Interviewer: How can a minibinder grip a site where greasy side chains lie among charges and exposed backbone? The target is an RloB-like protein from Rhizobiaceae: MPGLTSRKKRPLDRTVETLRDARLIIIATEGSLTEKIYFESFRFTNVQVRVIPSENGKSSPQHVLENAKVYKETFDLGDGDELWLVIDVDRWPAATLSEVAAVTTAKKIGLAVSNPSFELWLALHLDVELPEPVSNEGLITHLRSQLGSYNKHKYDCGAILNGLDRAIERASGLDTSPQHRWPQSVGSRCYKIIQSIRAGRIGPGSA

The starting binder is: SEELRERRQEAIIERFARRNLSADERERFEREWAAEARRTGDPTAGARFDFLLRFAVEAHRERKARGERQ

In silico complex, binder last:
Amino acid sequence: MPGLTSRKKRPLDRTVETLRDARLIIIATEGSLTEKIYFESFRFTNVQVRVIPSENGKSSPQHVLENAKVYKETFDLGDGDELWLVIDVDRWPAATLSEVAAVTTAKKIGLAVSNPSFELWLALHLDVELPEPVSNEGLITHLRSQLGSYNKHKYDCGAILNGLDRAIERASGLDTSPQHRWPQSVGSRCYKIIQSIRAGRIGPGSA
Amino acid sequence: SEELRERRQEAIIERFARRNLSADERERFEREWAAEARRTGDPTAGARFDFLLRFAVEAHRERKARGERQ
């Protein structure tokens, strides 16, 4: 009975229950460590979130989609397990994003696009207004100023996650065009990933 | 707790490996993972899961190249 100090007489009921019902959420990204740091920092009960290991130099939405399709076709995921694409609007043509969105819908892969970028989603966690105008450089400067330091491979994700509920509220409030499969203006659909995690949870202690 | 989180990660790794790899592939995964963990000095469940995902994709590609069914 190794591994848990509370198991001297009997395993915790929660421990047995969570091991049986654990869910896996797999995230395919454009290969940035930024998303990996963020998503793998989650501490939701009974849920593991993993970012697909990136391959060098492959970052287009089509490459992200193809990697996710390989995982979807290759892997026998269990009930309640989910696969999501997390991609930026950035400088990609709308036709590219439309094609990716259509395939994700057809294959029942989640799609969370951030406009202009994932840094917008991070910035929504902070208890300050977004910079004006919202741009990739402006978002990075804003994050650096508010956190004391920021770069794409190292930042204080704990400080970010303190504002998770704020980010969900702000992102959903910005999401004024639900008929579009991604935000046509400043916004992020990453909040839907957390909503999906929370909607599927079993038992107490989810936050 | 971090111990509970690690145990949950290991359980999911085991479930994933059992559902997605043959017995021979699981033996190879364990040998190659042990070598990788020694090389990097990082034996964490997170690193193991990252390795498993890459390993499984490559195993699938190898089976496909040989014409084997999954």

Designer: Its first and third helices face that site. All structures and outcomes here are computed predictions, untested by experiment.

Interviewer: Mutations are always in the binder, and the partners they touch are the target's. Suppose we introduce Arg5→Glu/Arg15→Tyr/Val57→Tyr/His60→Arg. Arg5 hydrogen-bonds to the Glu40 and Phe42 backbones, Arg15 holds Ala22 and Asp81, Val57 touches Val70 and Tyr71, and His60 bonds to Thr74. What happens to binding?

Designer: Predicted binding decreases sharply. Glu5 bonds to Gln48, Tyr57 keeps valine's partners and Arg60 pairs with Glu73, but Tyr15 loses contact. The lost arginine interactions may matter, though no mutation is isolated.

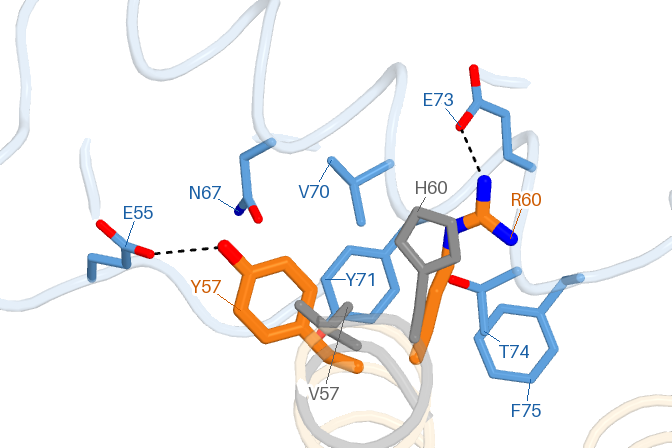
Val57→Tyr/His60→Arg near target Val70, Tyr71, Glu73 and Thr74, with old side chains gray, new ones orange and target residues blue. These views use one predicted model apiece and draw its polar contacts as dashes; a bond that most other predictions lack is treated as absent in the text.

Interviewer: Asn20 touches Phe75 and bonds to Asp76's backbone. What is the expected outcome of Asn20→Tyr?

Designer: Probably unchanged binding. Tyrosine keeps Phe75 but drops the hydrogen bond; new packing elsewhere may compensate.

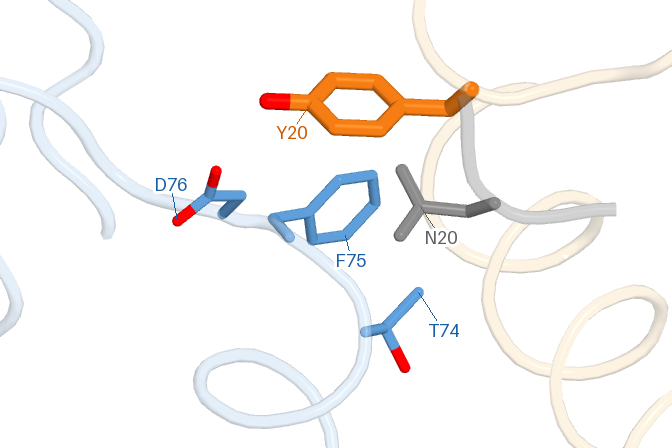
Asn20→Tyr beside target Thr74, Phe75 and Asp76.

Interviewer: Arg19 forms a salt bridge with Asp76 and bonds to the Asp76 and Leu77 backbones. Does Arg19→Thr help or harm?

Designer: Neither, really, by prediction. Threonine simply rests against Asp76, suggesting those polar links are dispensable here.

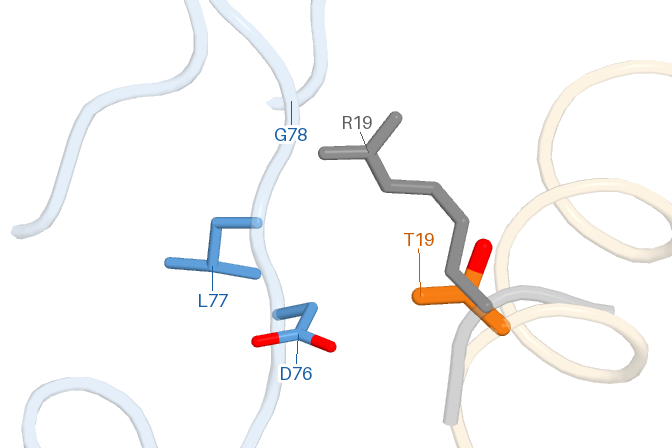
Arg19→Thr beside target Asp76, Leu77 and Gly78.

Interviewer: Is Asn20→Arg, at that Phe75 and Asp76 contact, an upgrade?

Designer: No, a predicted downgrade. Arginine bonds to Thr74's backbone instead, and the binder shifts, losing backbone bonds from its Arg15 and Arg19. The longer side chain may fit this loop poorly.

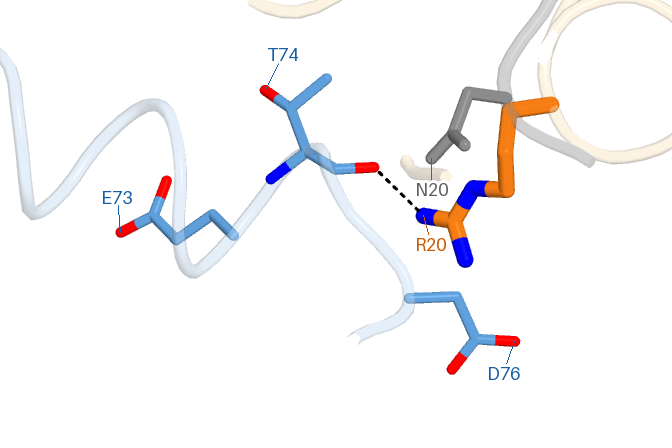
Asn20→Arg near target Glu73, Thr74 and Asp76, with the old binder overlaid on the new pose.

Interviewer: Ile12, in the first helix, sits against Ala22, Leu24 and Gln48. Is Ile12→Met predicted to bind more strongly?

Designer: Yes, it appears to. Methionine keeps those partners and adds Arg23, perhaps because its flexible, nonpolar chain fills the patch better. This becomes the parent sequence.

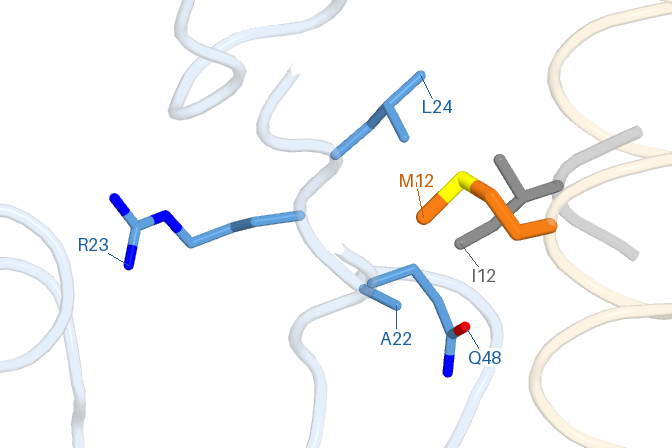
Ile12→Met against target Ala22, Arg23, Leu24 and Gln48.

Interviewer: Take Arg5→Asn/Gln9→Ser/Phe49→Asp/Val57→Ser. Arg5 bonds to Glu40's backbone, Gln9 touches Gln48, Phe49 covers Leu24 and Arg50, and Val57 meets Tyr71 and Phe75. What happens?

Designer: Modelled binding falls steeply. The binder shifts, positions 5 and 9 largely disengage, and Ser57 retains only Tyr71. Asp49 pairs with Arg50, but that probably cannot repay the lost hydrophobic packing.

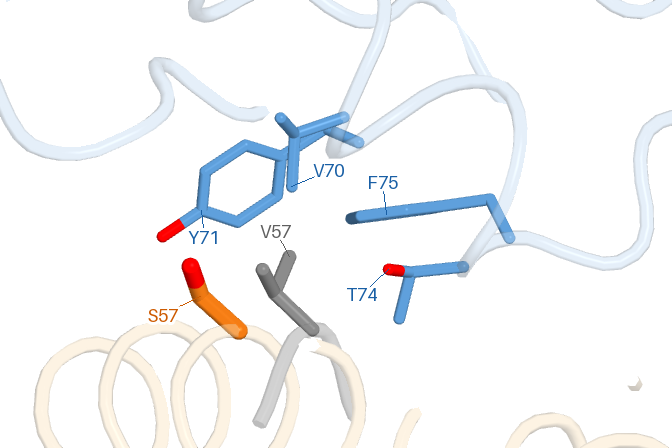
Val57→Ser near target Val70, Tyr71, Thr74 and Phe75.

Interviewer: What should we expect from Ala11→Ile/Met12→Ser/Asn20→Arg/Phe49→Met? Ala11 touches Leu19, Met12 and Phe49 share Leu24, and Asn20 holds Asp76.

Designer: Probably greatly diminished binding. Ile11 and Met49 gain neighbors, but Ser12 keeps only a bond to Ala22's backbone, and Arg20 switches to Thr74 as the pose moves. Both latter changes plausibly contribute.

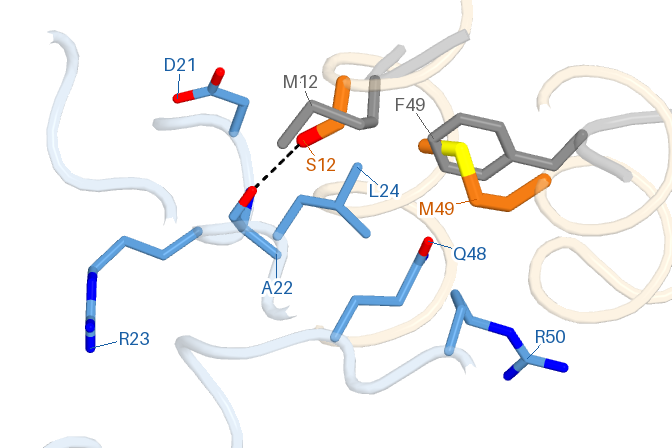
Met12→Ser/Phe49→Met near target Ala22, Leu24, Gln48 and Arg50.

Interviewer: Does Ala11→Gly/Phe16→Asp/Gly46→Asn/Ala56→Val help or harm? Ala11 meets Leu19, Phe16 spans Leu24 and Phe75, Gly46's backbone bonds to Arg50, and Ala56 grazes Phe75.

Designer: It harms predicted binding severely. No reliable bound arrangement emerges, so new contacts are unknown. Putting a charge against hydrophobic residues is one suspect.

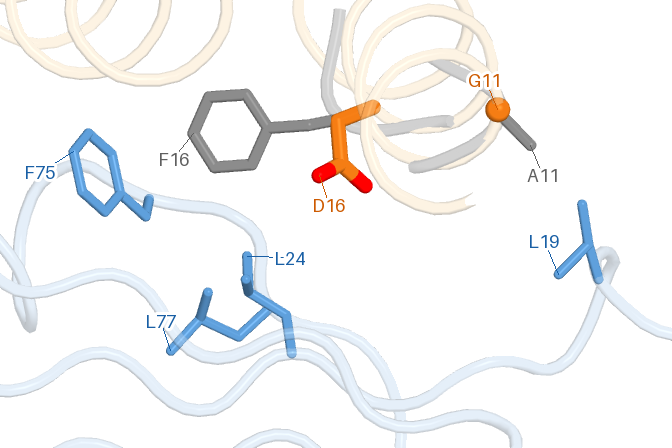
Phe16→Asp/Ala11→Gly overlaid on the parent's pose, near target Leu19, Leu24 and Phe75.

Interviewer: Arg5 bonds to Glu40's backbone and lies near Arg43. Is Arg5→Tyr an upgrade?

Designer: Yes, a computed upgrade, and the new parent sequence. Tyrosine lies against Arg43 and Gln48 and hydrogen-bonds to the latter. Replacing like-charge repulsion with ring packing probably helps.

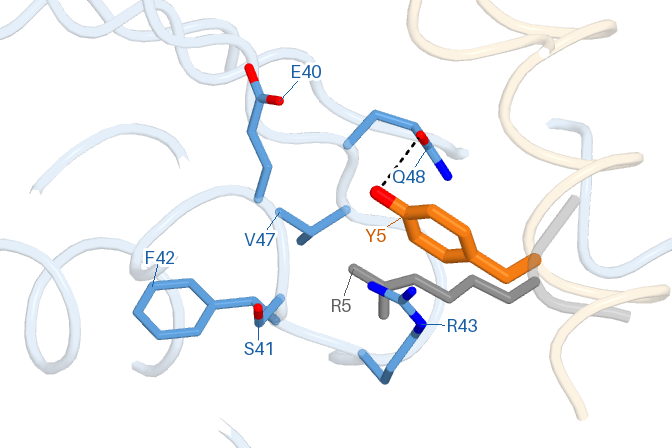
Arg5→Tyr near target Glu40, Arg43 and Gln48.

Interviewer: Is Glu10→Leu/Met12→Phe/Ile13→Val/Ala56→Ile predicted to bind more strongly? Glu10 and Ile13 lack steady partners, Met12 covers the Leu24 patch, and Ala56 brushes Phe75.

Designer: Yes, it appears stronger, and becomes the parent sequence. Phe12 covers Ala22, Leu24 and Gln48, Ile56 settles against Phe75, and positions 10 and 13 remain uninvolved. Fuller hydrophobic packing is plausible, but no single mutation earns the credit.

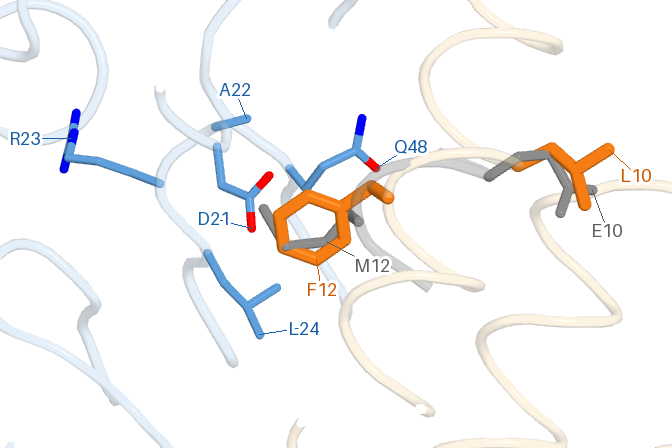
Met12→Phe/Glu10→Leu with target Ala22, Leu24 and Gln48.

Interviewer: Suppose we introduce Phe12→Tyr, on that same Ala22, Leu24 and Gln48 patch. What happens?

Designer: Predicted binding drops sharply. Tyrosine has the same partners, so they don't explain it. Its hydroxyl may be shielded from water without gaining a compensating hydrogen bond.

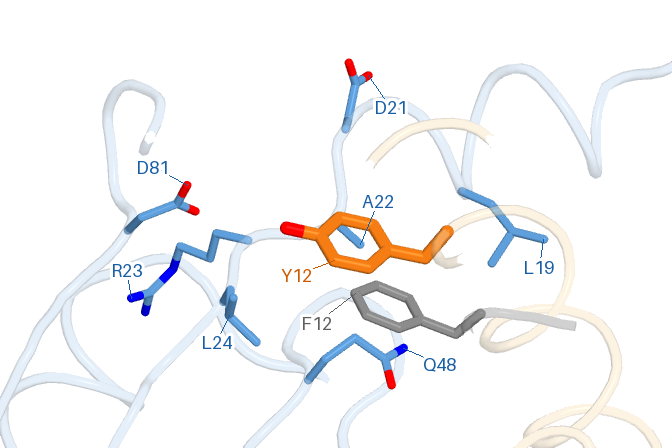
Phe12→Tyr against target Ala22, Leu24 and Gln48.

Interviewer: Asn20 still bonds to Asp76's backbone. What is expected of Asn20→Arg in this parent sequence?

Designer: Probably diminished binding. Arginine finds no steady partner, and the binder moves, pulling its Glu2 and Tyr5 off target Arg43. A local misfit seems to spread along the helix.

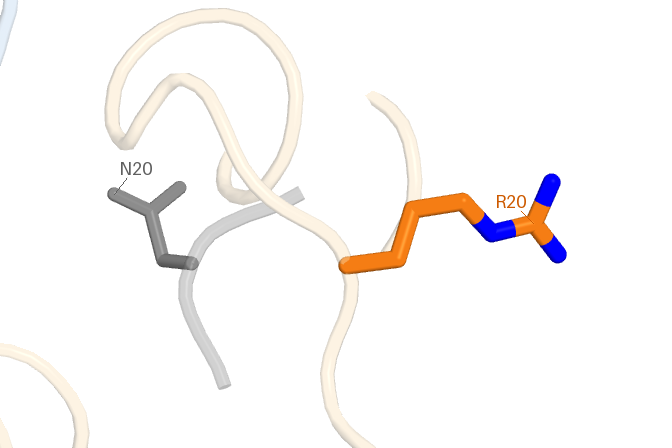
Asn20→Arg, with the old binder overlaid on the new pose and no target residue close enough to draw.

Interviewer: Arg69, near the binder's end, has no lasting target contact. Tell me plainly whether Arg69→Ile helps or harms.

Designer: Neither, in the prediction. Isoleucine makes no contact either, presumably being too far away.

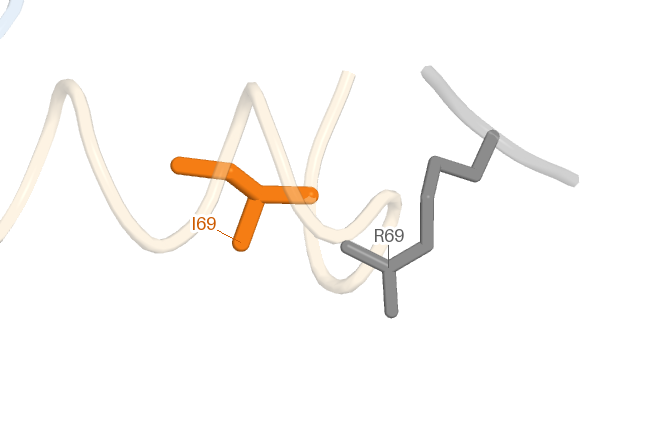
Arg69→Ile, with the old binder overlaid on the new pose and no target residue within drawing range.

Interviewer: Is Phe12→Asn/Gly46→Tyr/Leu53→Tyr/Lys64→Arg an upgrade? Phe12 covers Leu24, Gly46 bonds to Arg50, Leu53 touches Ile26, Arg50, Ile52 and Phe75, and Lys64 pairs with Glu73.

Designer: No, a large predicted downgrade. Tyr46 bonds to Lys36 and Glu40, but Asn12 loses Leu24, Tyr53 touches only Tyr71 and Phe75, and Arg64 disengages. Together, the losses probably outweigh the added hydrogen bonds.

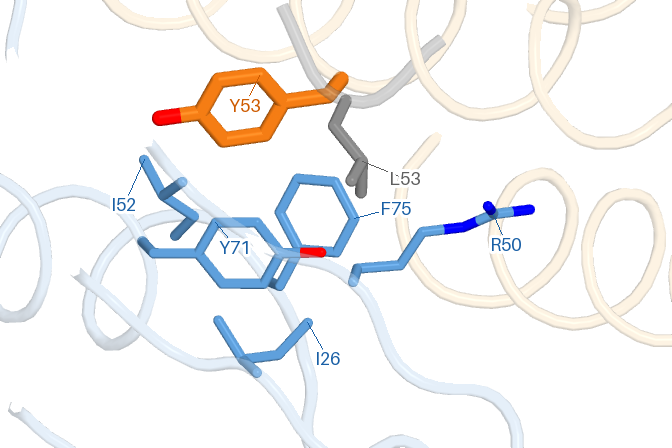
Leu53→Tyr among target Ile26, Arg50, Ile52, Tyr71 and Phe75.

Interviewer: Arg8 leans on Thr45. Is Arg8→Ala predicted to bind more strongly?

Designer: No, it appears comparable. Alanine touches both Thr45 and Leu19, so the long charged chain seems unnecessary.

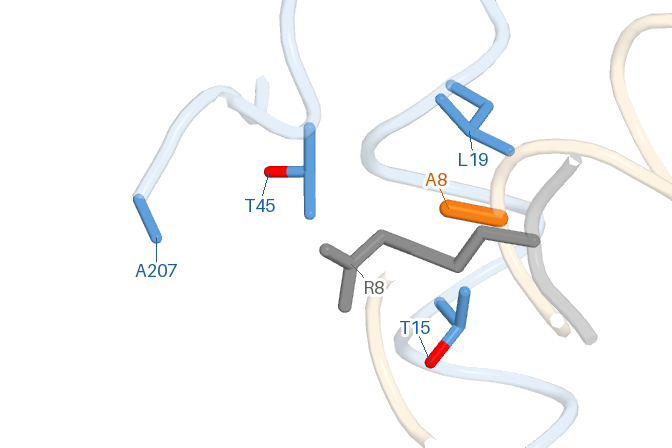
Arg8→Ala near target Thr15, Leu19 and Thr45.

Interviewer: What happens if Asn20→Tyr replaces the Asp76-bound asparagine in this parent sequence?

Designer: Computed binding decreases, whereas earlier it held steady. Tyrosine touches Phe75 and keeps the backbone bond, but the binder shifts, breaking its Tyr5 bond to Gln48 and its Arg19 bridge to Asp81. Tolerance for bulk here seems to depend on the surrounding sequence.

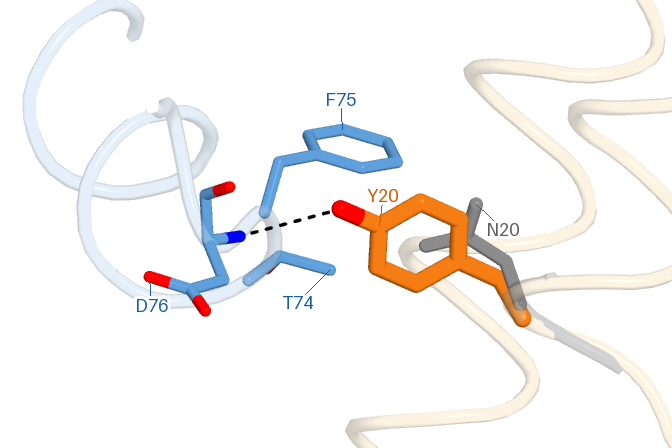
Asn20→Tyr near target Thr74, Phe75 and Asp76, with the old binder overlaid on the new pose.

Interviewer: Gln9 touches and hydrogen-bonds to Gln48. What is the expected outcome of Gln9→Val?

Designer: Probably unchanged binding. Valine only skims Gln48, and binder Tyr5 also loses its bond there, suggesting neither hydrogen bond is essential.

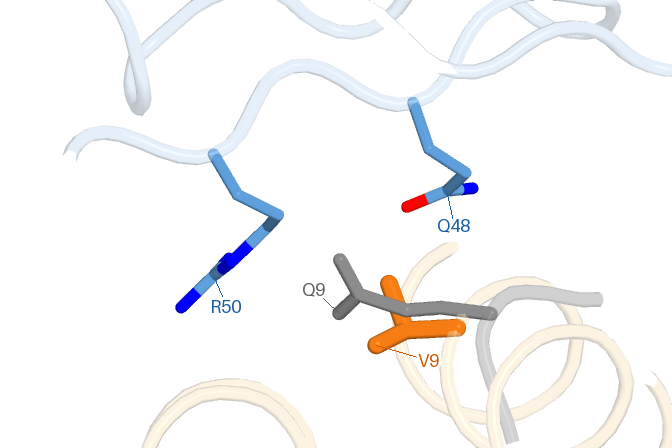
Gln9→Val near target Gln48 and Arg50.

Interviewer: Which variant is best overall?

Designer: The one carrying Arg5→Tyr/Glu10→Leu/Ile12→Phe/Ile13→Val/Ala56→Ile, predicted to bind far better than the start, with a confidently modelled interface: SEELYERRQLAFVERFARRNLSADERERFEREWAAEARRTGDPTAGARFDFLLRFIVEAHRERKARGERQ

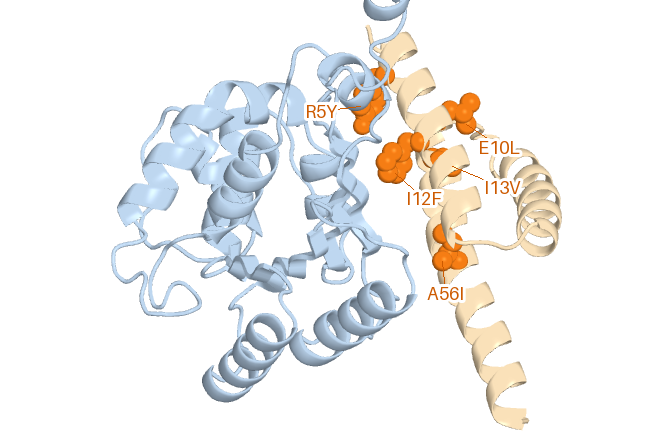
The final complex, with the target pale blue, the binder pale orange and side chains that differ from the start as orange spheres.

Interviewer: What does this target want from a binder?

Designer: The predictions favor a hydrophobic center over target Leu24 and Phe75, supplied by binder Phe12, Phe16, Phe49, Leu53, Ile56 and Val57. The evidence is clearest at position 12, which suits methionine or phenylalanine but not tyrosine; the others change only in groups. At the edges, they favor tyrosine over arginine at position 5, beside target Arg43, and compact asparagine at 20, against Asp76. Salt bridges surround this center, though binder Arg19 appears replaceable, as do Arg8, Gln9 and Arg69. They argue against bulky residues at position 20 and against trading central nonpolar packing for polar or charged side chains, even when those make new bonds.